Target, a TNT domain-containing protein from Pasteurella: MAKQQAKQHYPNNIGKNNRKFNKELHEIINKRGEIEKARNQAKTQNWKDEKGWDIYPDNTKNFDGLPGTYKKQQFQEGDILTRYVHKKRKNYNPIEDTGRYTAPEGVPFEKRAMPGKESDYEIFKFKVKKPFDSSRSKVTPWFDKKGLGIQDHHTPINKLVDPDRGYLEFIGK

Starting design, an 82-residue minibinder: MGFDNLSELPPEELQDVFYDSLVLAIDIAKERYGSDEEKVSFVLRVARVLSDRSGVSEDEIADLAASLYGRGKFLEVRARVQ

Co-folded model of the target and the binder:
């Protein structure tokens, strides 16, 4: 049997694994292209009404990010969560924070689709001390922002940082 | 197309490529692979491709992946598979 024909008929786990990987890598490249299209469409989106008021996306309906991107997931001890807090909220104290949204460490401001500039905010970090659930989704592109960053919706932060519950440790900046 | 011109991208665009690619890789890993080792190995393999094509160190890209995946579990498993 010729070497070329034998290679075509030779079952090996390396070749099969490489083909599967290359297929999945191609899917990543293609899906990233769809993200870029969505991001470009968001740049032309009118997010003001005829009176000049901000029109908020559906993700302001609690629990909702971009439709079709929702997944349940569980945080594990050692995970780092982050939250941008507007600077007008001086002397941030998480026991007063009834907010229900965080994002993993590493999610850039522009992918969180928040209004205004990053310089309007401070970013704070929390460490997960024991497991708890979130509804994870991707942020709808909005406010002339890229969006599509991971966000997590969960129990309010003030309850998670309660020492008696012990789910989150506030690290600070 | 794809990852062929990564080393030519401005830093901001390159970071978008890393972020978007790693998020998608993590989605695939968690949906299609059973063991933690298989999931983390897949994500690290994507990080290696990104490193090879951009010239950015694999460790820097893997650190972003750890943050997005869940740092505690990712680092624990990475120690076992590398």
């Amino acid at each position: 049997m010729a070497k070329q024909q034998a290679k075509q008929h030779y079952p090996n786990n390396i070749g099969k694994n490489n083909r599967k990987f290359n297929k999945e890598l191609h899917e990543i490249i293609n899906k990233r292209g769809e993200i870029e299209k969505a991001r470009n469409q968001a740049k032309t989106q009118n997010w003001k009404d005829e009176k000049g008021w901000d029109i908020y996306p559906d993700n302001t309906k609690n629990f909702d990010g971009l439709p079709g991107t929702y997944k349940k997931q569980q945080f594990q001890e050692g995970d780092i969560l982050t939250r941008y807090v507007h600077k007008k909220r001086k002397n941030y104290n998480p026991i007063e924070d009834t907010g229900r949204y965080t994002a993993p460490e590493g999610v850039p401001f522009e992918k969180r689709a928040m209004p205004g500039k990053e310089s309007d905010y401070e970013i704070f970090k929390f460490k997960v001390k024991k497991p708890f659930d979130s509804s994870r989704s991707k942020v709808t592109p909005w406010f002339d922002k890229k969006g599509l960053g991971i966000q997590d919706h969960h129990t309010p932060i003030n309850k998670l940082v309660d020492p008696d519950r012990g789910y989150l440790e506030f690290i600070g900046k | 197309m794809g990852f062929d011109n990564l080393s030519e991208l401005p830093p901001e665009e390159l970071q978008d490529v890393f972020y978007d690619s790693l998020v998608l890789a993590i989605d695939i890993a968690k949906e299609r692979y059973g063991s933690d080792e298989e999931k983390v190995s897949f994500v690290l393999r994507v990080a290696r491709v990104l490193s090879d094509r951009s010239g950015v160190s694999e460790d820097e890209i893997a650190d972003l992946a750890a943050s997005l995946y869940g740092r505690g579990k990712f680092l624990e498993v990475r120690a076992r598979v590398q």

The site runs along a helical stretch of the target, where hydrophobic F21, L25, I28 and I35 sit among charged E24, E27, R32 and R39, and extends onto nearby strands and loops. The binder meets it mainly with helices 1 and 2. All structures and changes in binding described here are computed, and none has been checked by measurement.

## Step 1: position 71

The substitution is R to E at position 71, in binder helix 4, where arginine forms a salt bridge with target E105. Computed binding goes up. E71 has no steady contact, and the pose shifts: binder Y19 leaves target V107 and G149 to pack on K146 and hydrogen-bond to the G147 backbone, while binder D16 trades K111 for R39. The gain probably comes from this repositioning. E71 joins the parent sequence.

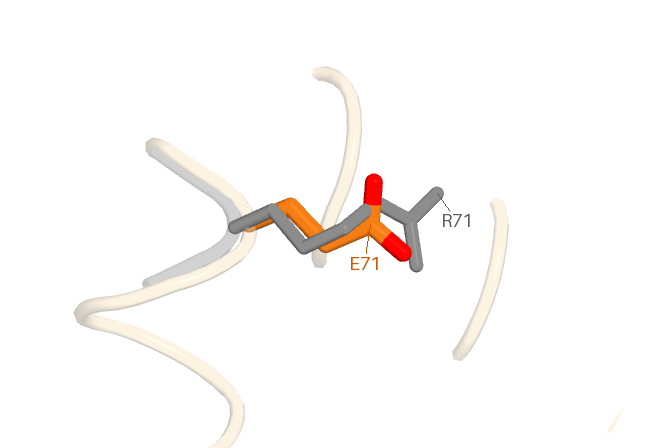
R to E at position 71, with the old binder laid onto the new pose; old side chains are gray, new ones orange and target residues blue, though none is close enough to draw here. Only one of the repeated predictions is pictured each time, with dashes for its possible hydrogen bonds; only those that persist from model to model count as bonds in the text.

## Step 2: positions 21 and 24

Helix 1 takes S to T at position 21 and L to I at position 24. Serine grazes target I28 and R32, while leucine packs on I28, K31, R32 and I35. The variant ranks about level with the parent. T21 rests on I28 and I24 keeps leucine's partners, so the packing may be too similar to matter. Neither is kept.

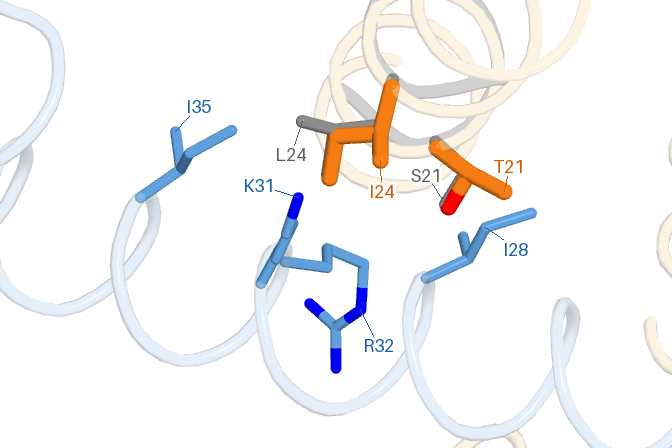
S to T at position 21 and L to I at position 24, beside target I28, K31, R32 and I35.

## Step 3: position 24

L to I at position 24 now comes alone, against the same target patch from I28 to I35. Computed binding holds steady. Isoleucine reaches the same residues, suggesting that branching matters little here. The parent keeps leucine.

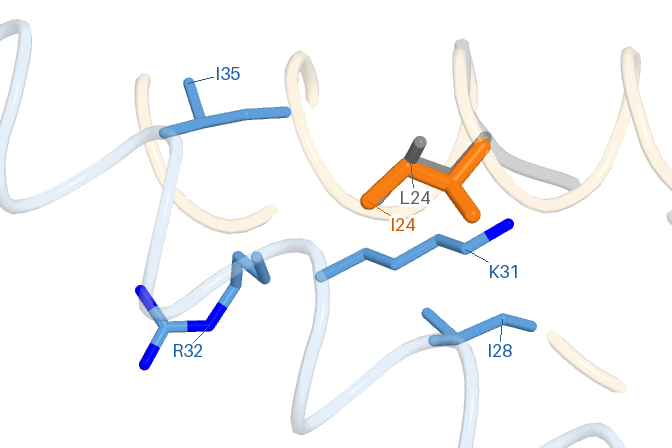
L to I at position 24, with target I28, K31, R32 and I35.

## Step 4: position 24

Next is L to V at position 24, shortening the side chain on that patch. The modelled interaction is about as strong as before. Valine holds target I28 and K31 but misses R32 and I35, so those farther contacts seem dispensable. Leucine stays.

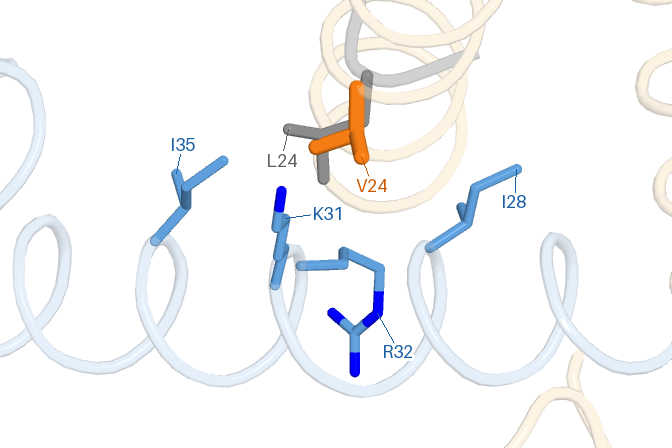
L to V at position 24, near target I28, K31, R32 and I35.

## Step 5: positions 27 and 32

This step combines D to S at position 27 with R to K at position 32, both in helix 1. Binder D27 pairs with target K138, and binder R32 pairs with E24 and E27 while lying near the like-charged K31. The variant underperforms badly in silico and is dropped.

K32 preserves the salt bridges, but S27 has no steady partner, and binder Y33 loses target E24. Removing the charge opposite K138 is a plausible cause, although neither substitution is tested alone.

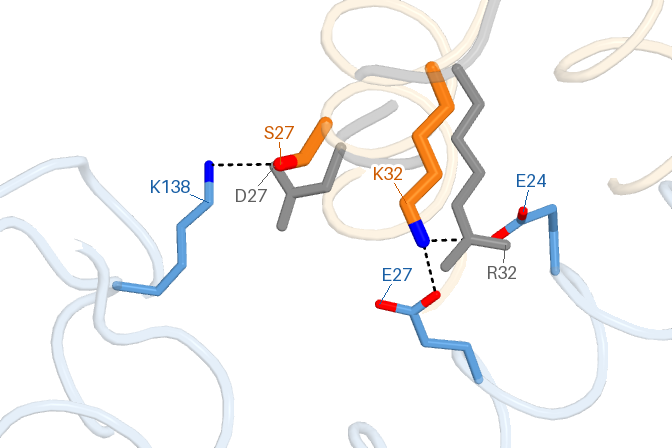
D to S at position 27 and R to K at position 32, with target E24, E27 and K138.

## Step 6: position 68

In helix 3, L to Y at position 68 replaces a residue that only brushes target K111. The ranking hardly moves. Tyrosine just skims K111 and K146, probably too peripheral for its ring to help, and is not kept.

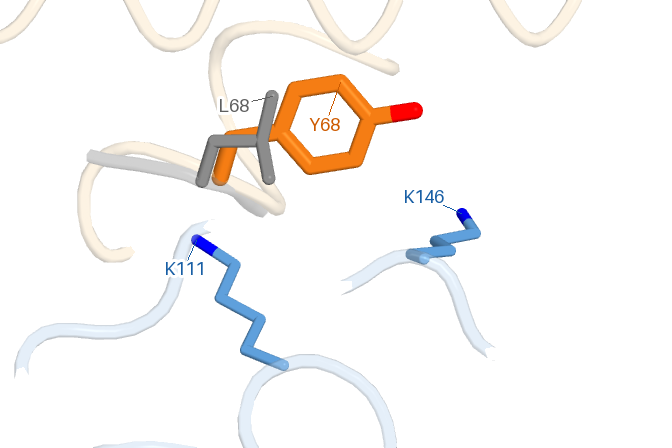
L to Y at position 68, beside target K111 and K146.

## Step 7: position 3

F to M at position 3 changes a loop residue lying on target L25 and I29. By the model, binding is about as likely as before. Methionine retains only I29, which suggests the ring's contact with L25 contributes little. The parent is unchanged.

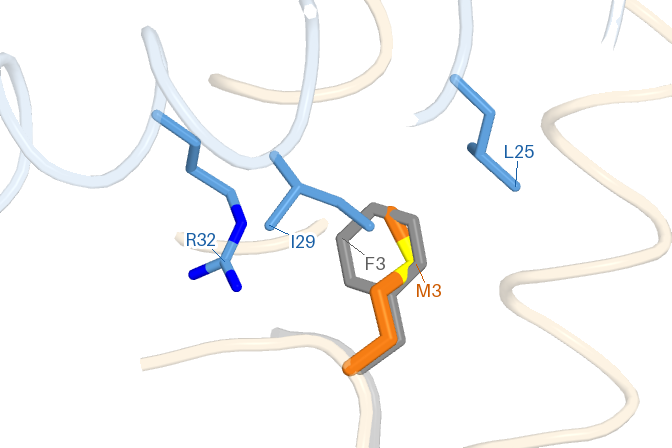
F to M at position 3, with target L25, I29 and R32.

## Step 8: positions 3 and 42

Here F to Y at position 3 accompanies F to Y at position 42. The first ring lies on target L25 and I29, and the second, in helix 2, on F21, E24 and I28. Computed binding is essentially unchanged. Y3 keeps its partners and Y42 loses only I28, so the hydroxyls appear tolerated but unproductive. Both phenylalanines stay.

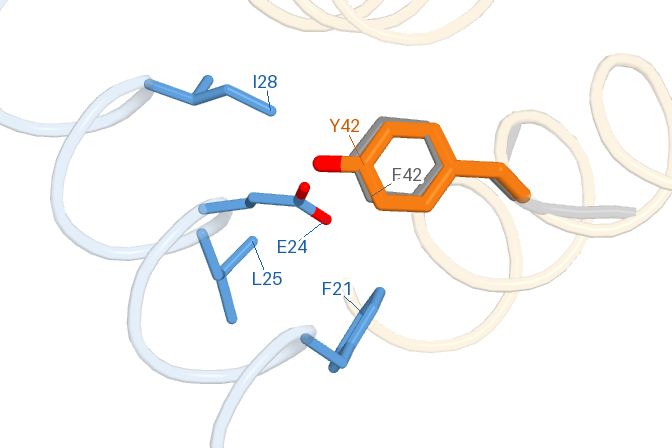
F to Y at position 42, with target F21, E24, L25 and I28.

## Step 9: position 28

The substitution is I to N at position 28 in helix 1, where isoleucine packs on target E24 and the target's own I28. It ranks alongside the parent. Asparagine gives up target I28 but hydrogen-bonds to E24, plausibly an even trade. It is not carried forward.

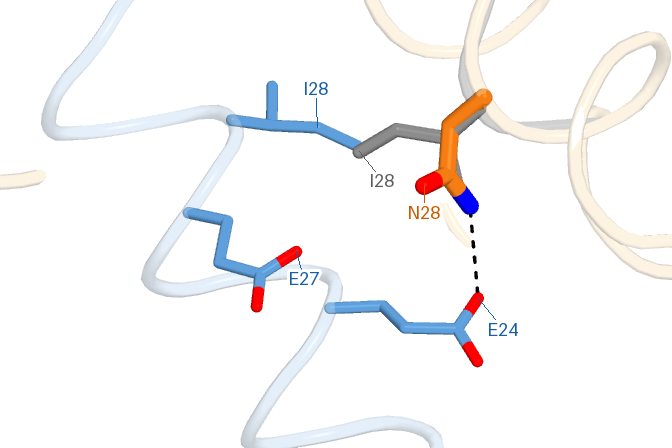
I to N at position 28, facing target E24, E27 and I28.

## Step 10: position 45

R to K at position 45 alters a helix 2 residue that hydrogen-bonds to target N18 and leans on F21. The modelled interaction gets neither stronger nor weaker. Lysine keeps the packing without the hydrogen bond, implying that the bond adds little. Arginine remains.

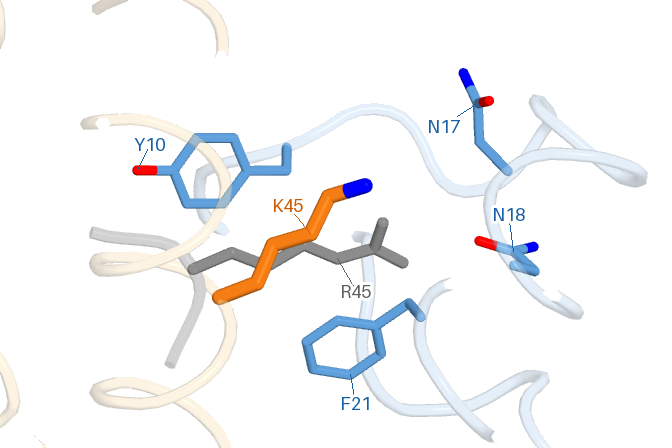
R to K at position 45, with target Y10, N17, N18 and F21.

## Step 11: positions 13 and 20

Helix 1 takes E to R at position 13 and D to E at position 20. E13 hardly reaches target K43, while D20 packs on R32, I35 and R39 and forms a salt bridge with R39. Computed binding goes up sharply, and both substitutions enter the parent sequence.

E20 now pairs with target R32 as well as R39 and packs on L148, despite lying near the like-charged E36. R13 gains only a potentially repulsive neighbour, R39. Glutamate's longer reach is therefore the likelier explanation, though no variant separates the substitutions.

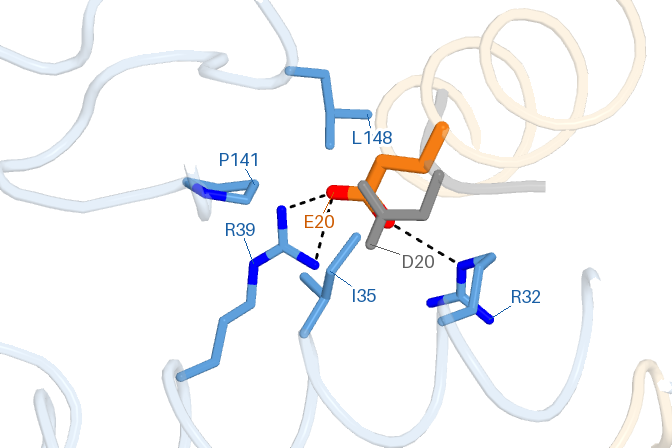
D to E at position 20, among target R32, I35, R39, P141 and L148.

## Step 12: position 33

Y to D at position 33 replaces a loop residue that packs on target K20 and E24 and hydrogen-bonds to E24. The variant performs much like the parent in silico. D33 makes no lasting contact, and the contacts do not explain why that costs so little. Tyrosine stays.

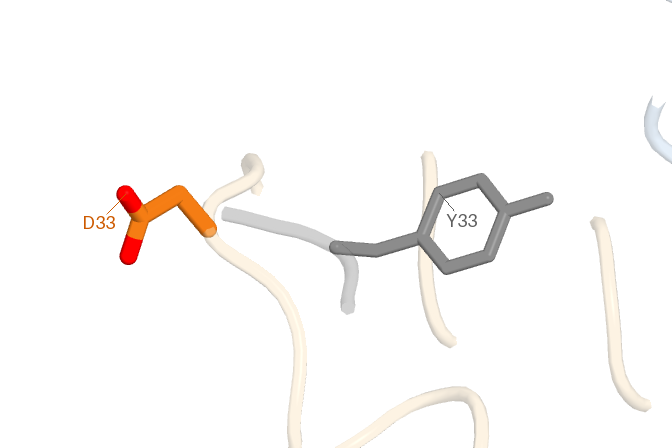
Y to D at position 33, with the old binder laid onto the new pose and no target residue near enough to draw.

## Step 13: positions 20 and 42

E to D at position 20 comes with F to E at position 42. E20 bridges target R32 and R39, and F42 packs on F21 and E24. The variant is far less likely to bind, by the model, and is discarded.

No reliable pose emerges, so new contacts cannot be read. Aspartate may give back the reach gained earlier, while E42 would put a negative charge against hydrophobic F21 and acidic E24. Either could contribute.

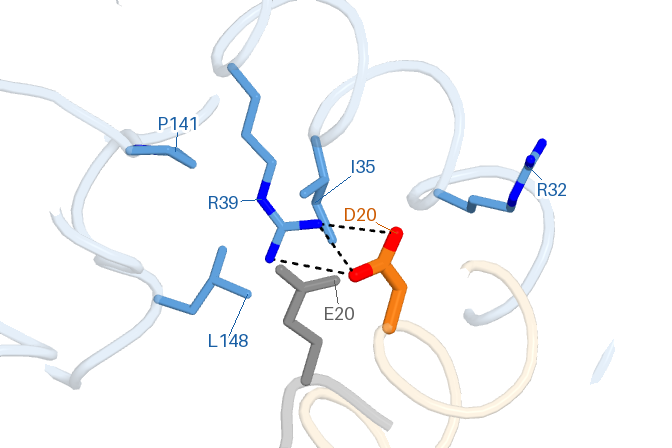
E to D at position 20, with target R32, I35, R39, P141 and L148.

## Step 14: positions 20 and 49

This step pairs E to R at position 20 with V to N at position 49. The glutamate sits against target R32 and R39, and the valine, in helix 2, against F21 and L25. The variant ranks far lower, so the parent stands.

The model cannot place this binder with confidence. R20 would presumably repel the arginines, and N49 would bring a polar amide onto a hydrophobic patch, but their effects cannot be separated.

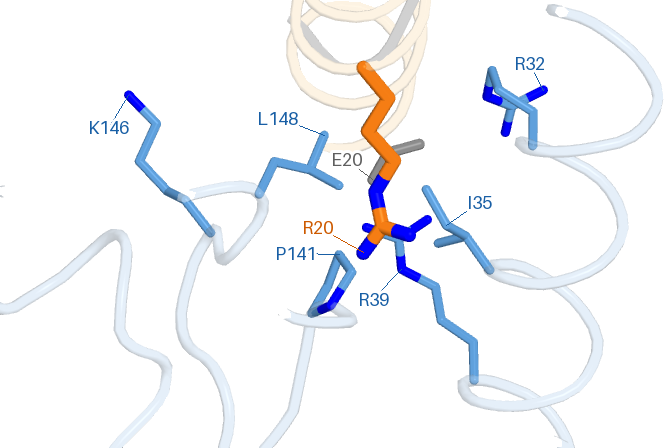
E to R at position 20, laid onto the earlier design's pose beside target R32, I35, R39, P141, K146 and L148.

## Step 15: positions 17 and 19

The substitutions are V to W at position 17 and Y to D at position 19, in helix 1. V17 packs on target R32, while Y19 packs on K111, K146 and L148 and hydrogen-bonds to the G147 backbone. The modelled interaction gets much weaker, and neither is kept.

W17 still touches R32. D19 pairs with K146 and retains L148 but loses K111 and G147, and binder D16 loses its salt bridge to R39. A new charge pair may be poor compensation for the tyrosine, though tryptophan's bulk could also be responsible.

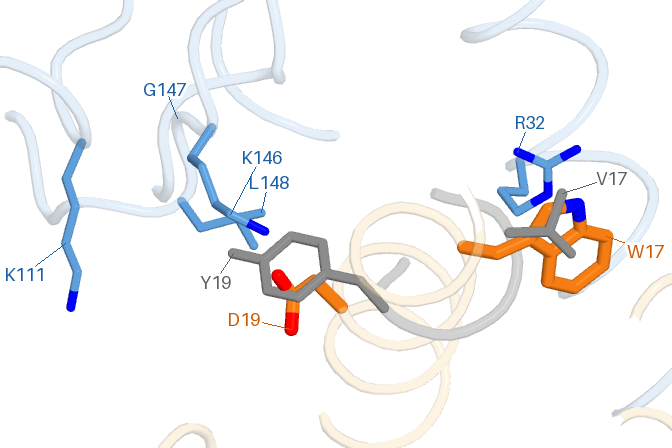
V to W at position 17 and Y to D at position 19, with target R32, K111, K146, G147 and L148.

## The resulting design

The best design comes from step 11 and carries E71, R13 and E20. It ranks far above the start, with a confidently predicted interface.

Final sequence: MGFDNLSELPPERLQDVFYESLVLAIDIAKERYGSDEEKVSFVLRVARVLSDRSGVSEDEIADLAASLYGEGKFLEVRARVQ

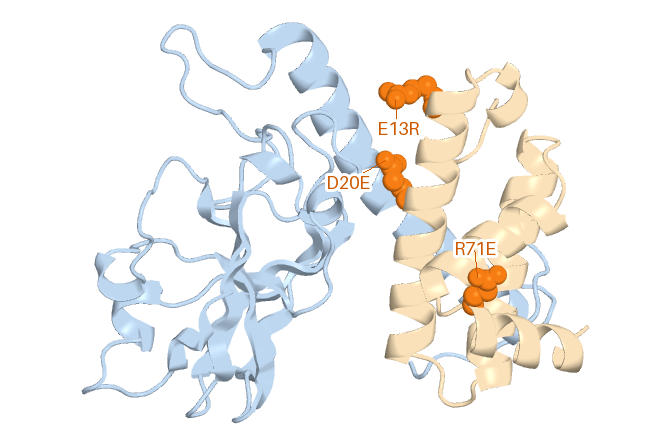
The whole final complex, with the target pale blue, the binder pale orange and side chains that differ from the start as orange spheres.

The predictions favor acidic residues on helix 1 opposite the target's basic ones, especially a glutamate at binder position 20 that reaches R32 and R39, along with D27 facing K138. They also favor tyrosine at 19 against the region around G147, an aromatic ring at 42 and a hydrophobic residue at 49 over target F21, and glutamate over arginine at 71. Position 24 accepts leucine, isoleucine or valine, and positions 3, 28, 33, 45 and 68 tolerate the substitutions tried.

The changes to avoid, by the model, are shortening or reversing the acid at 20, removing the charge at 27, replacing the ring at 19 with an acid, and putting strongly polar side chains at 42 or 49. Each of these warnings is an inference from paired substitutions.